The binder covers a surface of an Fe-S oxidoreductase where several strands present hydrophobic and aromatic side chains, bordered by loops that mix polar, charged and nonpolar residues. The binder itself is a 69-residue miniprotein of helices and strands.

Target sequence: MEPGSQVTDRLRFGCTGCGKCCTGHHVPLTLAEARRWAEDAGQVVVLIEAFVVDGPGMPLEQRDHVLRRSHPVHCGEGEARVSVTFAAFNPGRCRNLDANDLCTIYEQRPLVCRIYPVEINPHIPLRPDSKDCPPEAWQQGPELIHGTQLVDVELQALVQASRQADRDDIAAKVAVCQALGMTTSALKGNGFTAYLPDMGAFAAALAQVQGNEGAQWTLHVQDEALTASLQALGLRTTHETPVYYAFIGF

Starting binder: MDFEEVFRRYRDPEFQKEVQEYAKEYYGEGIAVAFLPSEKDPNVLVIHAYRRDGDSFIFVEEFKLEREQ

Predicted starting complex, target first:
């Protein structure tokens, strides 16, 4: 069976209230949601990936998508673009999940939680077998997808709002990263860098979004050939394991 | 897994590659491992396993390593 060849022409979905999507998921947040999360004593993980326009790290089939949700940064004598995700850090049960596996803030959930299980990246097809929801959830409820389109107009609007927030927020998220010294990124497709910032400092930076416009970024790269290619473009690289961030490689 | 070897080698790219391959065998495809050293305590190392989920990650497991010294 070929992946991606056949997305279901008709797909139903009805949440069973199992709580699995609220366990172990780092939930991407809009900037406003990250402020509220931090104000409510939540922990945020910061995930960064980078690319060079029409070069290393850029998925050509997703060009418009990645350009719109990225921001240019100084990197050595050149320029890279970064995408920054502020995610609710949920290594176990989500802090808003009650004893009955029900969300205590259901009507005020982050956009991604309201959209789940639908994919926000338009280039990633929805695959029920890749989601945590149990099989019966996909055999009940209203029609979710007909042909290639989401049926629910309100859900379509939430997806578009989430995509728009990625585009609107990126400059401010980059400024926060620069203010806190979180300026090392892996290349998209090759890895991420992950930061667990001090939440007091993070909340303060969110309150006064003023970045260091002169900040230098560094690309964390393990591969020697890729390093040479990036350095030939004048870009700053490192292969040293960091002390205050993690490199998540693929 | 030998804790002392992990503390000695977690910054070594070849070791990171070995751990990623081991994690792939143990947890399956799409798994990634991150080493998160503590700024305030060099005797503490946090290790996370993540599984790729589209454009995001699912947290799979946390290991907190502490050594006496």
């Amino acid at each position: 069976m070929e992946p991606g060849s056949q997305v279901t022409d008709r797909l139903r979905f009805g949440c069973t209230g199992c709580g699995k999507c609220c366990t172990g998921h780092h939930v991407p947040l809009t900037l406003a949601e990250a402020r509220r999360w931090a104000e409510d004593a939540g922990q945020v993980v910061v995930l960064i990936e980078a690319f060079v326009v029409d070069g290393p790290g850029m998925p050509l089939e997703q060009r418009d998508h990645v350009l719109r949700r990225s921001h240019p940064v100084h990197c050595g004598e050149g320029e890279a673009r970064v995408s920054v995700t502020f995610a609710a850090f949920n290594p176990g049960r989500c802090r808003n999940l009650d004893a009955n596996d029900l969300c205590t803030i259901y009507e005020q959930r982050p956009l991604v939680c309201r959209i789940y299980p639908v994919e926000i990246n338009p280039h990633i097809p929805l695959r029920p077998d890749s989601k945590d929801c149990p099989p019966e959830a996909w055999q009940q409820g209203p029609e979710l997808i007909h042909g290639t389109q989401l049926v629910d107009v309100e859900l379509q609007a939430l997806v578009q709002a989430s995509r728009q927030a990625d585009r609107d927020d990126i400059a401010a998220k980059v400024a926060v990263c620069q203010a806190l010294g979180m300026t090392t990124s892996a290349l998209k497709g090759n890895g991420f860098t992950a930061y667990l910032p001090d939440m007091g400092a993070f909340a303060a930076a969110l309150a006064q979004v003023q970045g260091n416009e002169g900040a230098q970024w560094t690309l964390h790269v393990q591969d020697e050939a890729l390093t040479a290619s990036l350095q030939a473009l004048g870009l700053r690289t490192t292969h040293e394991t960091p002390v205050y961030y993690a490199f998540i490689g693929f | 897994m030998d804790f002392e070897e992990v503390f000695r080698r977690y910054r070594d790219p070849e070791f990171q590659k070995e751990v990623q391959e081991y994690a792939k065998e143990y947890y399956g495809e799409g798994i990634a491992v991150a080493f998160l050293p503590s700024e305030k305590d060099p005797n503490v190392l946090v290790i996370h396993a993540y599984r790729r989920d589209g454009d995001s990650f699912i947290f799979v497991e946390e290991f907190k390593l502490e050594r006496e010294q």

All structures and effects described here come from computation, and none has been measured by experiment. Each variant is built on the best design so far, the incumbent, and compared with it.

## Variant 1: P13H, A34F, L36I, Y50Q

Combining P13H in the binder's second helix with A34F and L36I in its first strand and Y50Q in its second is computed to be unfavorable. Neither the start nor this variant can be placed reliably on the target, so contacts offer no explanation. The start remains the incumbent.

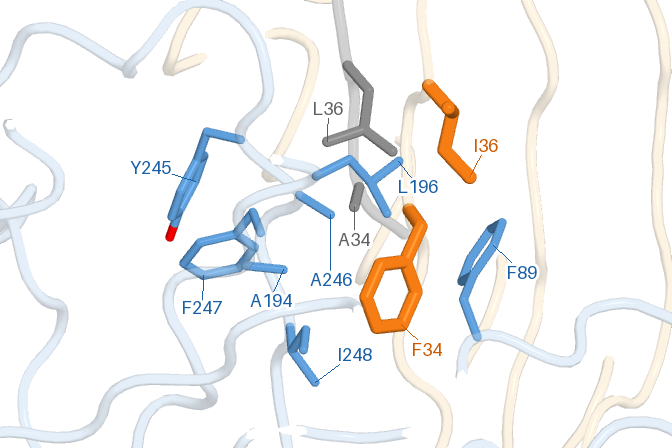
Binder changes A34F and L36I near target F89, L196 and A246, with old side chains gray, new ones orange and target residues blue. Throughout, dashed lines are the polar contacts of just the one model drawn; a bond that most other predictions lack is treated as absent in the text.

## Variant 2: F57I

With F57I, in the binder's third strand, predicted affinity rises. The binder now adopts a defined position, with I57 nestled against target H26, L47, F192 and F250. This largely hydrophobic patch probably accommodates a compact, branched side chain more easily than a rigid aromatic ring. F57I is carried forward.

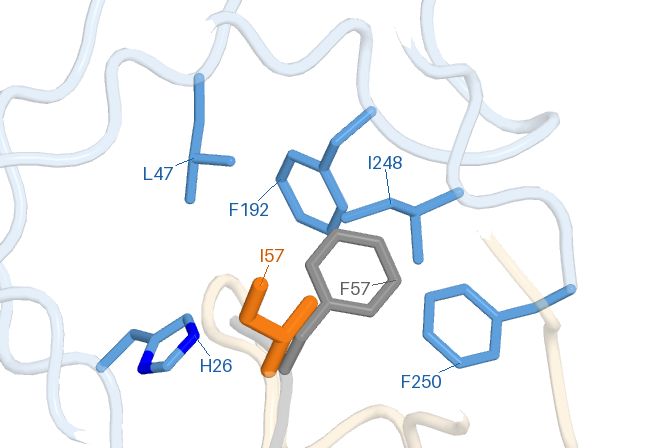
Binder change F57I among target H26, L47, F192 and F250.

## Variant 3: R11T, E39Q, I57Y

The loop changes R11T and E39Q, together with I57Y, are predicted to destabilize the complex. In the incumbent, binder R11 rests on target T241, binder E39 on target Y244, and binder I57 on the hydrophobic patch. The variant has no dependable binding mode. Restoring a ring at position 57 is a plausible cause, though the changes cannot be separated here. None is kept.

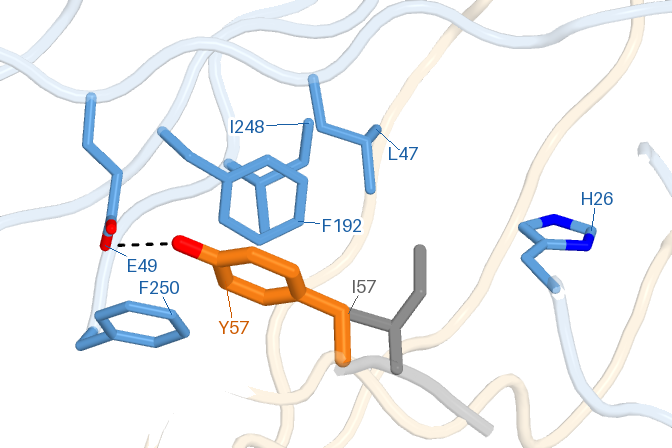
Binder change I57Y with target L47, E49, F192 and F250.

## Variant 4: I58K

I58K, in the third strand, leaves predicted affinity essentially unchanged. Lysine lies against target H25, as isoleucine does, and adds a salt bridge to target D132. Meanwhile binder D55 comes close to the like charge of target E49, which may offset any gain. The incumbent keeps isoleucine.

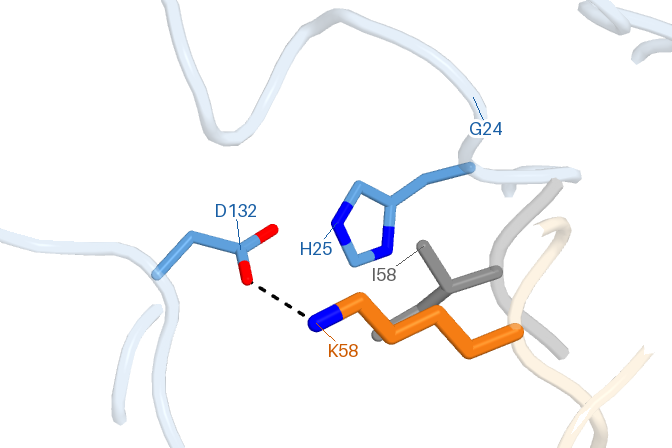
Binder change I58K beside target G24, H25 and D132.

## Variant 5: E39Q, V46Y, G54K, F59L

E39Q and G54K in loops, V46Y in the second strand and F59L in the third are together computed to be favorable. Binder residue 39 moves from target Y244 to L196, P197 and D198, where a neutral amide should suit the nearby acid better than glutamate would. Binder Y46 reaches target F89 and L196, whereas valine makes no lasting contact.

Binder G54 only grazes target I124, but lysine leans on it and forms a salt bridge with target E119. Binder L59 preserves phenylalanine's main-chain hydrogen bond to target G24 and its packing against G24 and P91. Elsewhere, binder L36 meets target L196, and binder R52 hydrogen bonds to the backbone of target G189. All four changes are carried forward, with the credit unassigned among them.

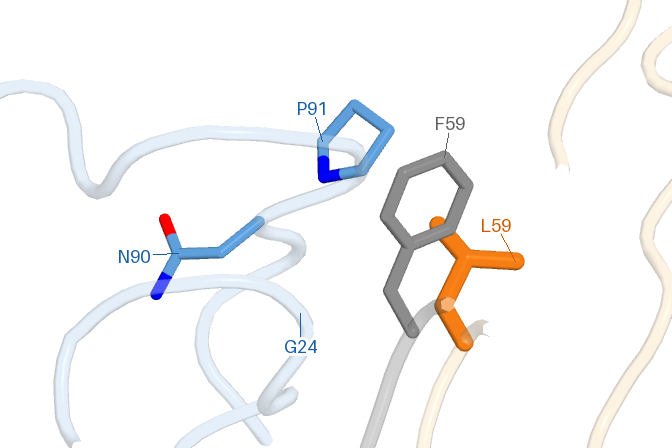
Binder change F59L next to target G24, N90 and P91.

## Variant 6: I57Y

When I57Y is made alone, predicted affinity falls sharply. Tyrosine still contacts target F192 and F250 and gains hydrogen bonds to target E49 and the G191 backbone, but it gives up target L47. Its neighbors suffer too: binder I58 leaves target H25, and binder L59 loses its main-chain bond to target G24. The larger ring seems to displace the third strand, at a cost the new hydrogen bonds do not repay. Isoleucine stays.

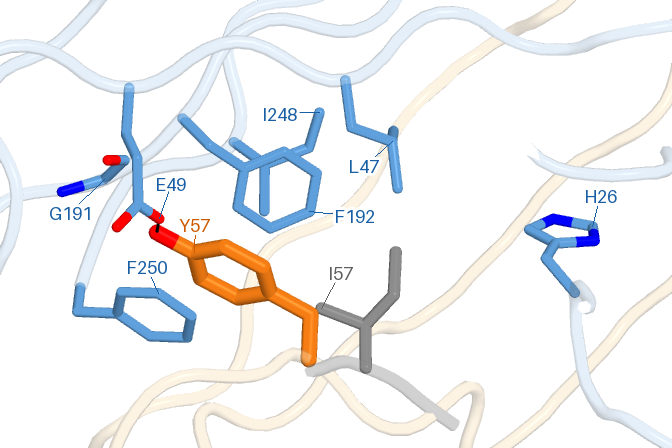
Binder change I57Y amid target L47, E49, G191, F192 and F250.

## Variant 7: K40A, H48M

Pairing K40A in a loop with H48M in the second strand is predicted to stabilize the complex. Binder K40 has no persistent partner, while alanine sits against target D198. Methionine, like histidine, contacts target F89, and its flexible, nonpolar chain may fit that ring better. Binder R11, L36 and P37 also gain contacts with target V243, Y195 and Y244, respectively, although binder I58 slips off target H25. Both changes join the incumbent.

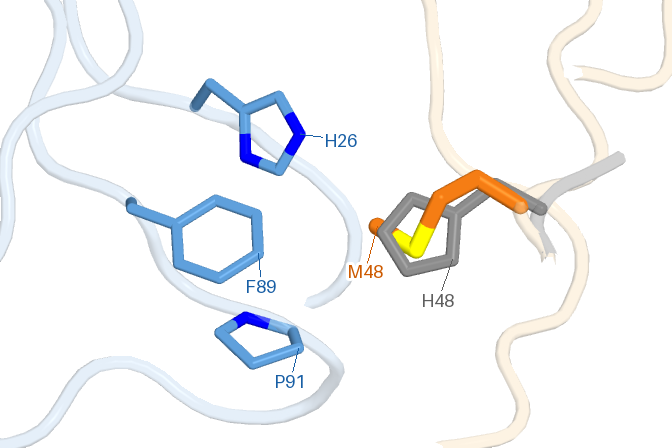
Binder change H48M near target H26, F89 and P91.

## Variant 8: R11T, P13R, S38D

Predicted affinity rises with the loop changes R11T and S38D plus P13R in the second helix. Binder T11 retains packing against target V243 but gives up arginine's hydrogen bonds, and binder Y10 now bonds to the V243 backbone instead. Where binder P13 merely brushes target T241, the long arginine hydrogen bonds to target Q222 and the H239 backbone. Binder D38 sits more firmly on target L196 than serine does and adds a hydrogen bond to target Q43. These polar links plausibly secure the rim of the interface, and the three changes are kept together.

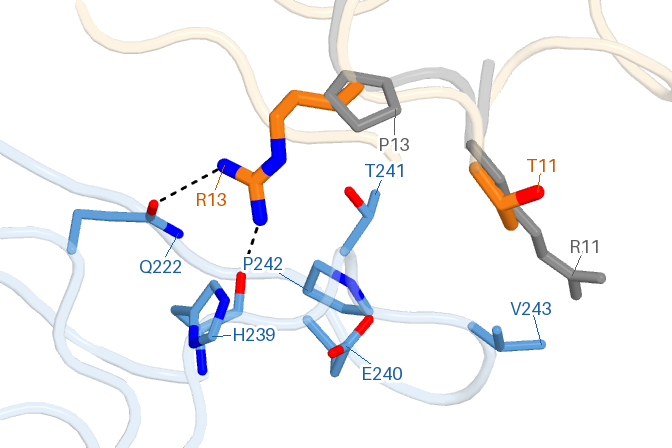
Binder changes R11T and P13R with target Q222, H239, T241 and V243.

## Variant 9: A32S, P37R, M48Q, K54G

A32S and P37R in the first strand, with M48Q and the reversion K54G, are computed to be unfavorable. Binder S32 trades packing against target I248 for a hydrogen bond to the G249 backbone, while binder R37 keeps proline's contact with target Y244. Binder Q48 only skims target F89, and glycine removes the salt bridge to target E119. Weaker nonpolar packing and the lost charge pair may outweigh a new bridge between binder R51 and target D132. The incumbent stands.

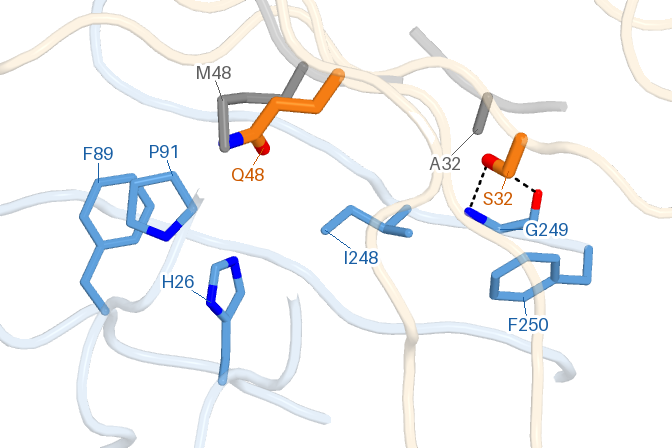
Binder changes A32S and M48Q near target F89, I248, G249 and F250.

## Variant 10: T11V, D12N, A34G, F35I

The loop changes T11V and D12N, with A34G and F35I in the first strand, bring a large fall in predicted affinity. Binder residues 11 and 12 lose touch with target V243 and T241, and binder R13 and D38 lose their hydrogen bonds to target H239 and Q43. Binder positions 34 and 35 make only glancing contact before and after, so any harm there may lie within the binder, since glycine tends to weaken a strand. The set is dropped.

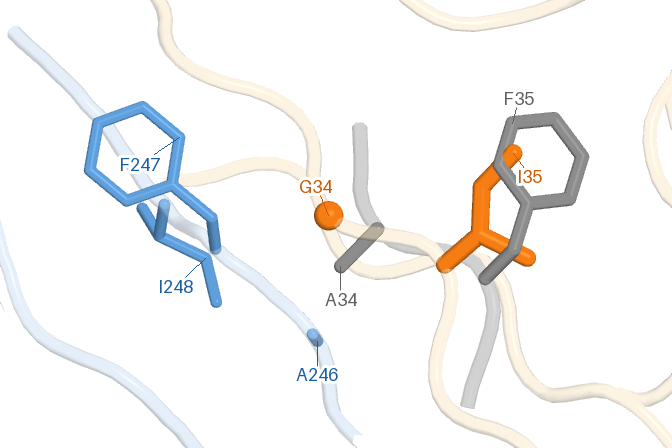
Binder changes A34G and F35I opposite target A246, F247 and I248.

## Variant 11: R13K, F35H, L36F, K54E

R13K, F35H, L36F and K54E are predicted to destabilize the complex severely. In the helix, binder K13 fails to reproduce arginine's hydrogen bonds to target Q222 and H239. In the first strand, binder H35 remains peripheral, while F36 loses leucine's contacts with target F89 and Y195. Reversing the charge at binder position 54 abolishes the salt bridge to target E119. Any of these losses could matter, and no change is retained.

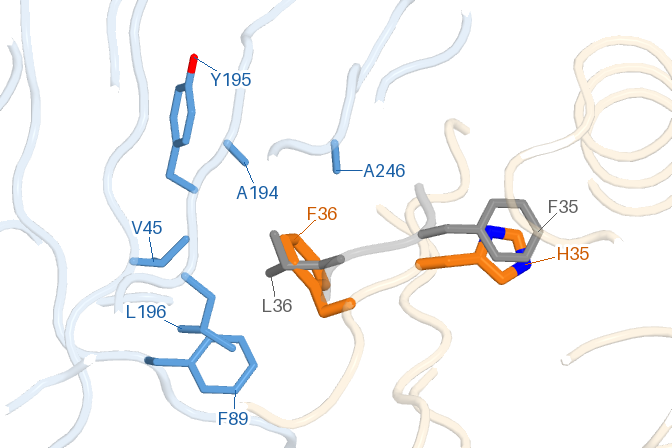
Binder changes L36F and F35H with target F89, A194, Y195, L196 and A246.

## Variant 12: P37R, I57Y

With P37R and I57Y, predicted affinity falls. Binder P37 rests on target Y244, whereas arginine only brushes target L196 and V243. Binder Y57 again keeps target F192 and F250 but loses L47, consistent with a poor fit for the ring. The incumbent is unchanged.

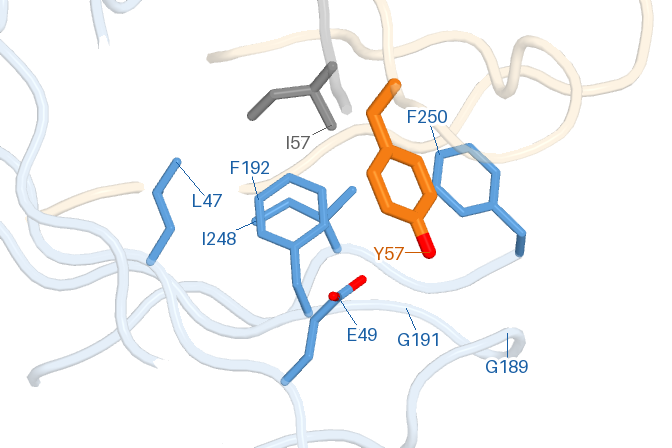
Binder change I57Y near target L47, G191, F192 and F250.

## Variant 13: I58K

On the present incumbent, I58K is computed to be roughly neutral. Lysine exchanges isoleucine's packing against target H25 for a salt bridge with target D132. Charge pairs often gain little once the cost of shedding water is paid, which would fit both tests of this change. Isoleucine is retained.

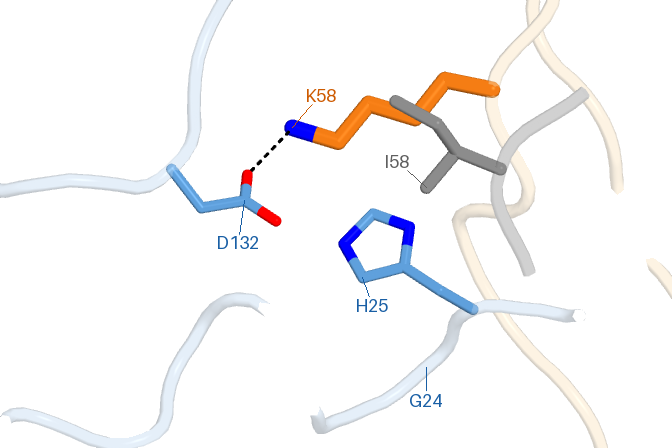
Binder change I58K with target G24, H25 and D132.

## Variant 14: A34Y, Q39F, L59H

Together, A34Y, Q39F and L59H are computed to be strongly unfavorable. Binder Y34 presses more closely than alanine on target A246 and I248, but binder A32 loses target I248 and F250, perhaps because the ring props the strand away. Binder F39 keeps the main-chain bond to target L196 but lacks glutamine's hydrogen bond to the Y244 backbone. Binder H59 stays bonded to target G24 while swinging from target P91 toward H25 and H26. All three are discarded.

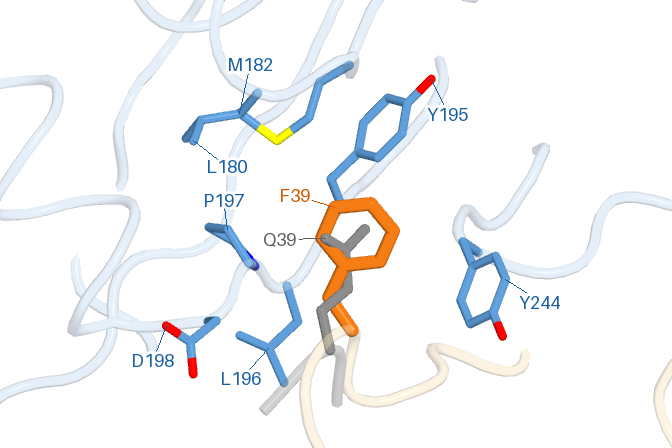
Binder change Q39F beside target L196, P197, D198 and Y244.

## Variant 15: P37R, S56E, I57Y

When P37R accompanies the third-strand changes S56E and I57Y, predicted affinity falls. Binder R37 loses target Y244, and binder Y57 loses target L47 despite bonding to E49. Binder S56 lightly touches target F192, whereas glutamate approaches target E119, probably with some repulsion. The incumbent holds.

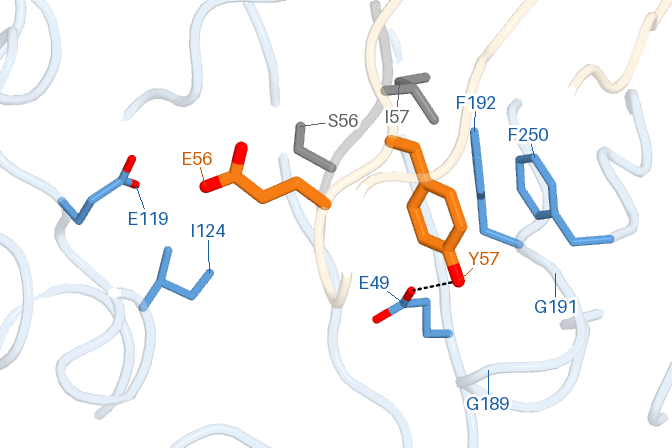
Binder changes I57Y and S56E among target E49, E119, F192 and F250.

## Variant 16: P37V, D38F, S56V

The hydrophobic replacements P37V, D38F and S56V are predicted to destabilize the complex. Binder V37 loses proline's seat on target Y244. Binder F38 reaches target F89 but forfeits aspartate's hydrogen bond to target Q43, and binder V56 loses even serine's light touch on target F192. The added nonpolar surface apparently does not compensate, and these changes are left behind.

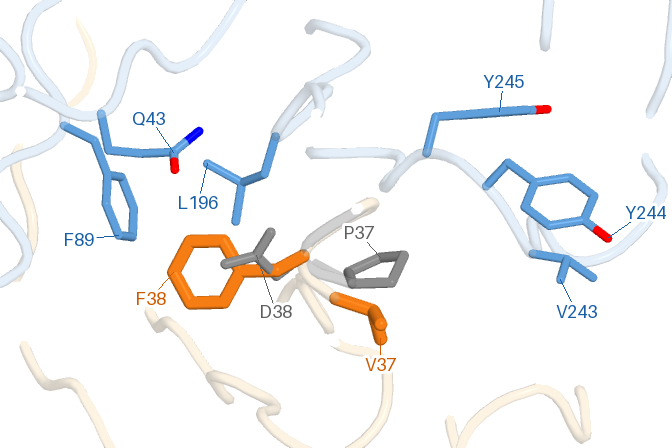
Binder changes D38F and P37V near target Q43, F89, L196 and Y244.

## The final design

The best design overall is variant 8, with predicted affinity far above that of the start. It carries R11T, P13R, S38D, E39Q, K40A, V46Y, H48M, G54K, F57I and F59L.

Final binder: MDFEEVFRRYTDREFQKEVQEYAKEYYGEGIAVAFLPDQADPNVLYIMAYRRDKDSIILVEEFKLEREQ

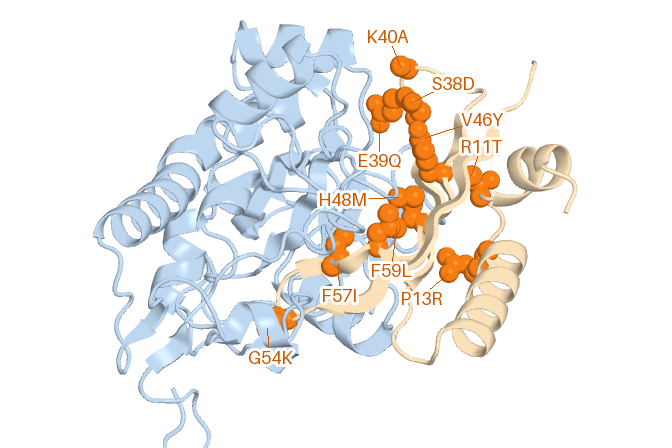
The final complex, with the target pale blue, the binder pale orange and side chains that differ from the start as orange spheres.

## What this target wants

The predictions most clearly favor a compact aliphatic side chain at binder position 57, against target L47, F192 and F250. In single changes, isoleucine outperforms both phenylalanine and tyrosine. Binder position 58 is more tolerant, accepting isoleucine or lysine about equally.

The remaining preferences are inferred from grouped changes. The favored designs cover the target patch around F89 and L196 with binder L36, Y46 and M48, set binder P37 on target Y244, and keep binder L59 against target P91 with its backbone bonded to target G24. At the rim, they use polar side chains with specific partners: binder R13 for target Q222 and H239, binder D38 for target Q43, binder Q39 for the backbone of target Y244, and a positive charge at binder position 54 for target E119.

The predictions argue against an aromatic ring at binder position 57, even one that adds hydrogen bonds. More tentatively, they disfavor acids at binder positions 54 and 56, glycine or a large ring at 34, replacing the proline at 37, and trading the hydrogen-bonding side chains at 38 and 39 for phenylalanine.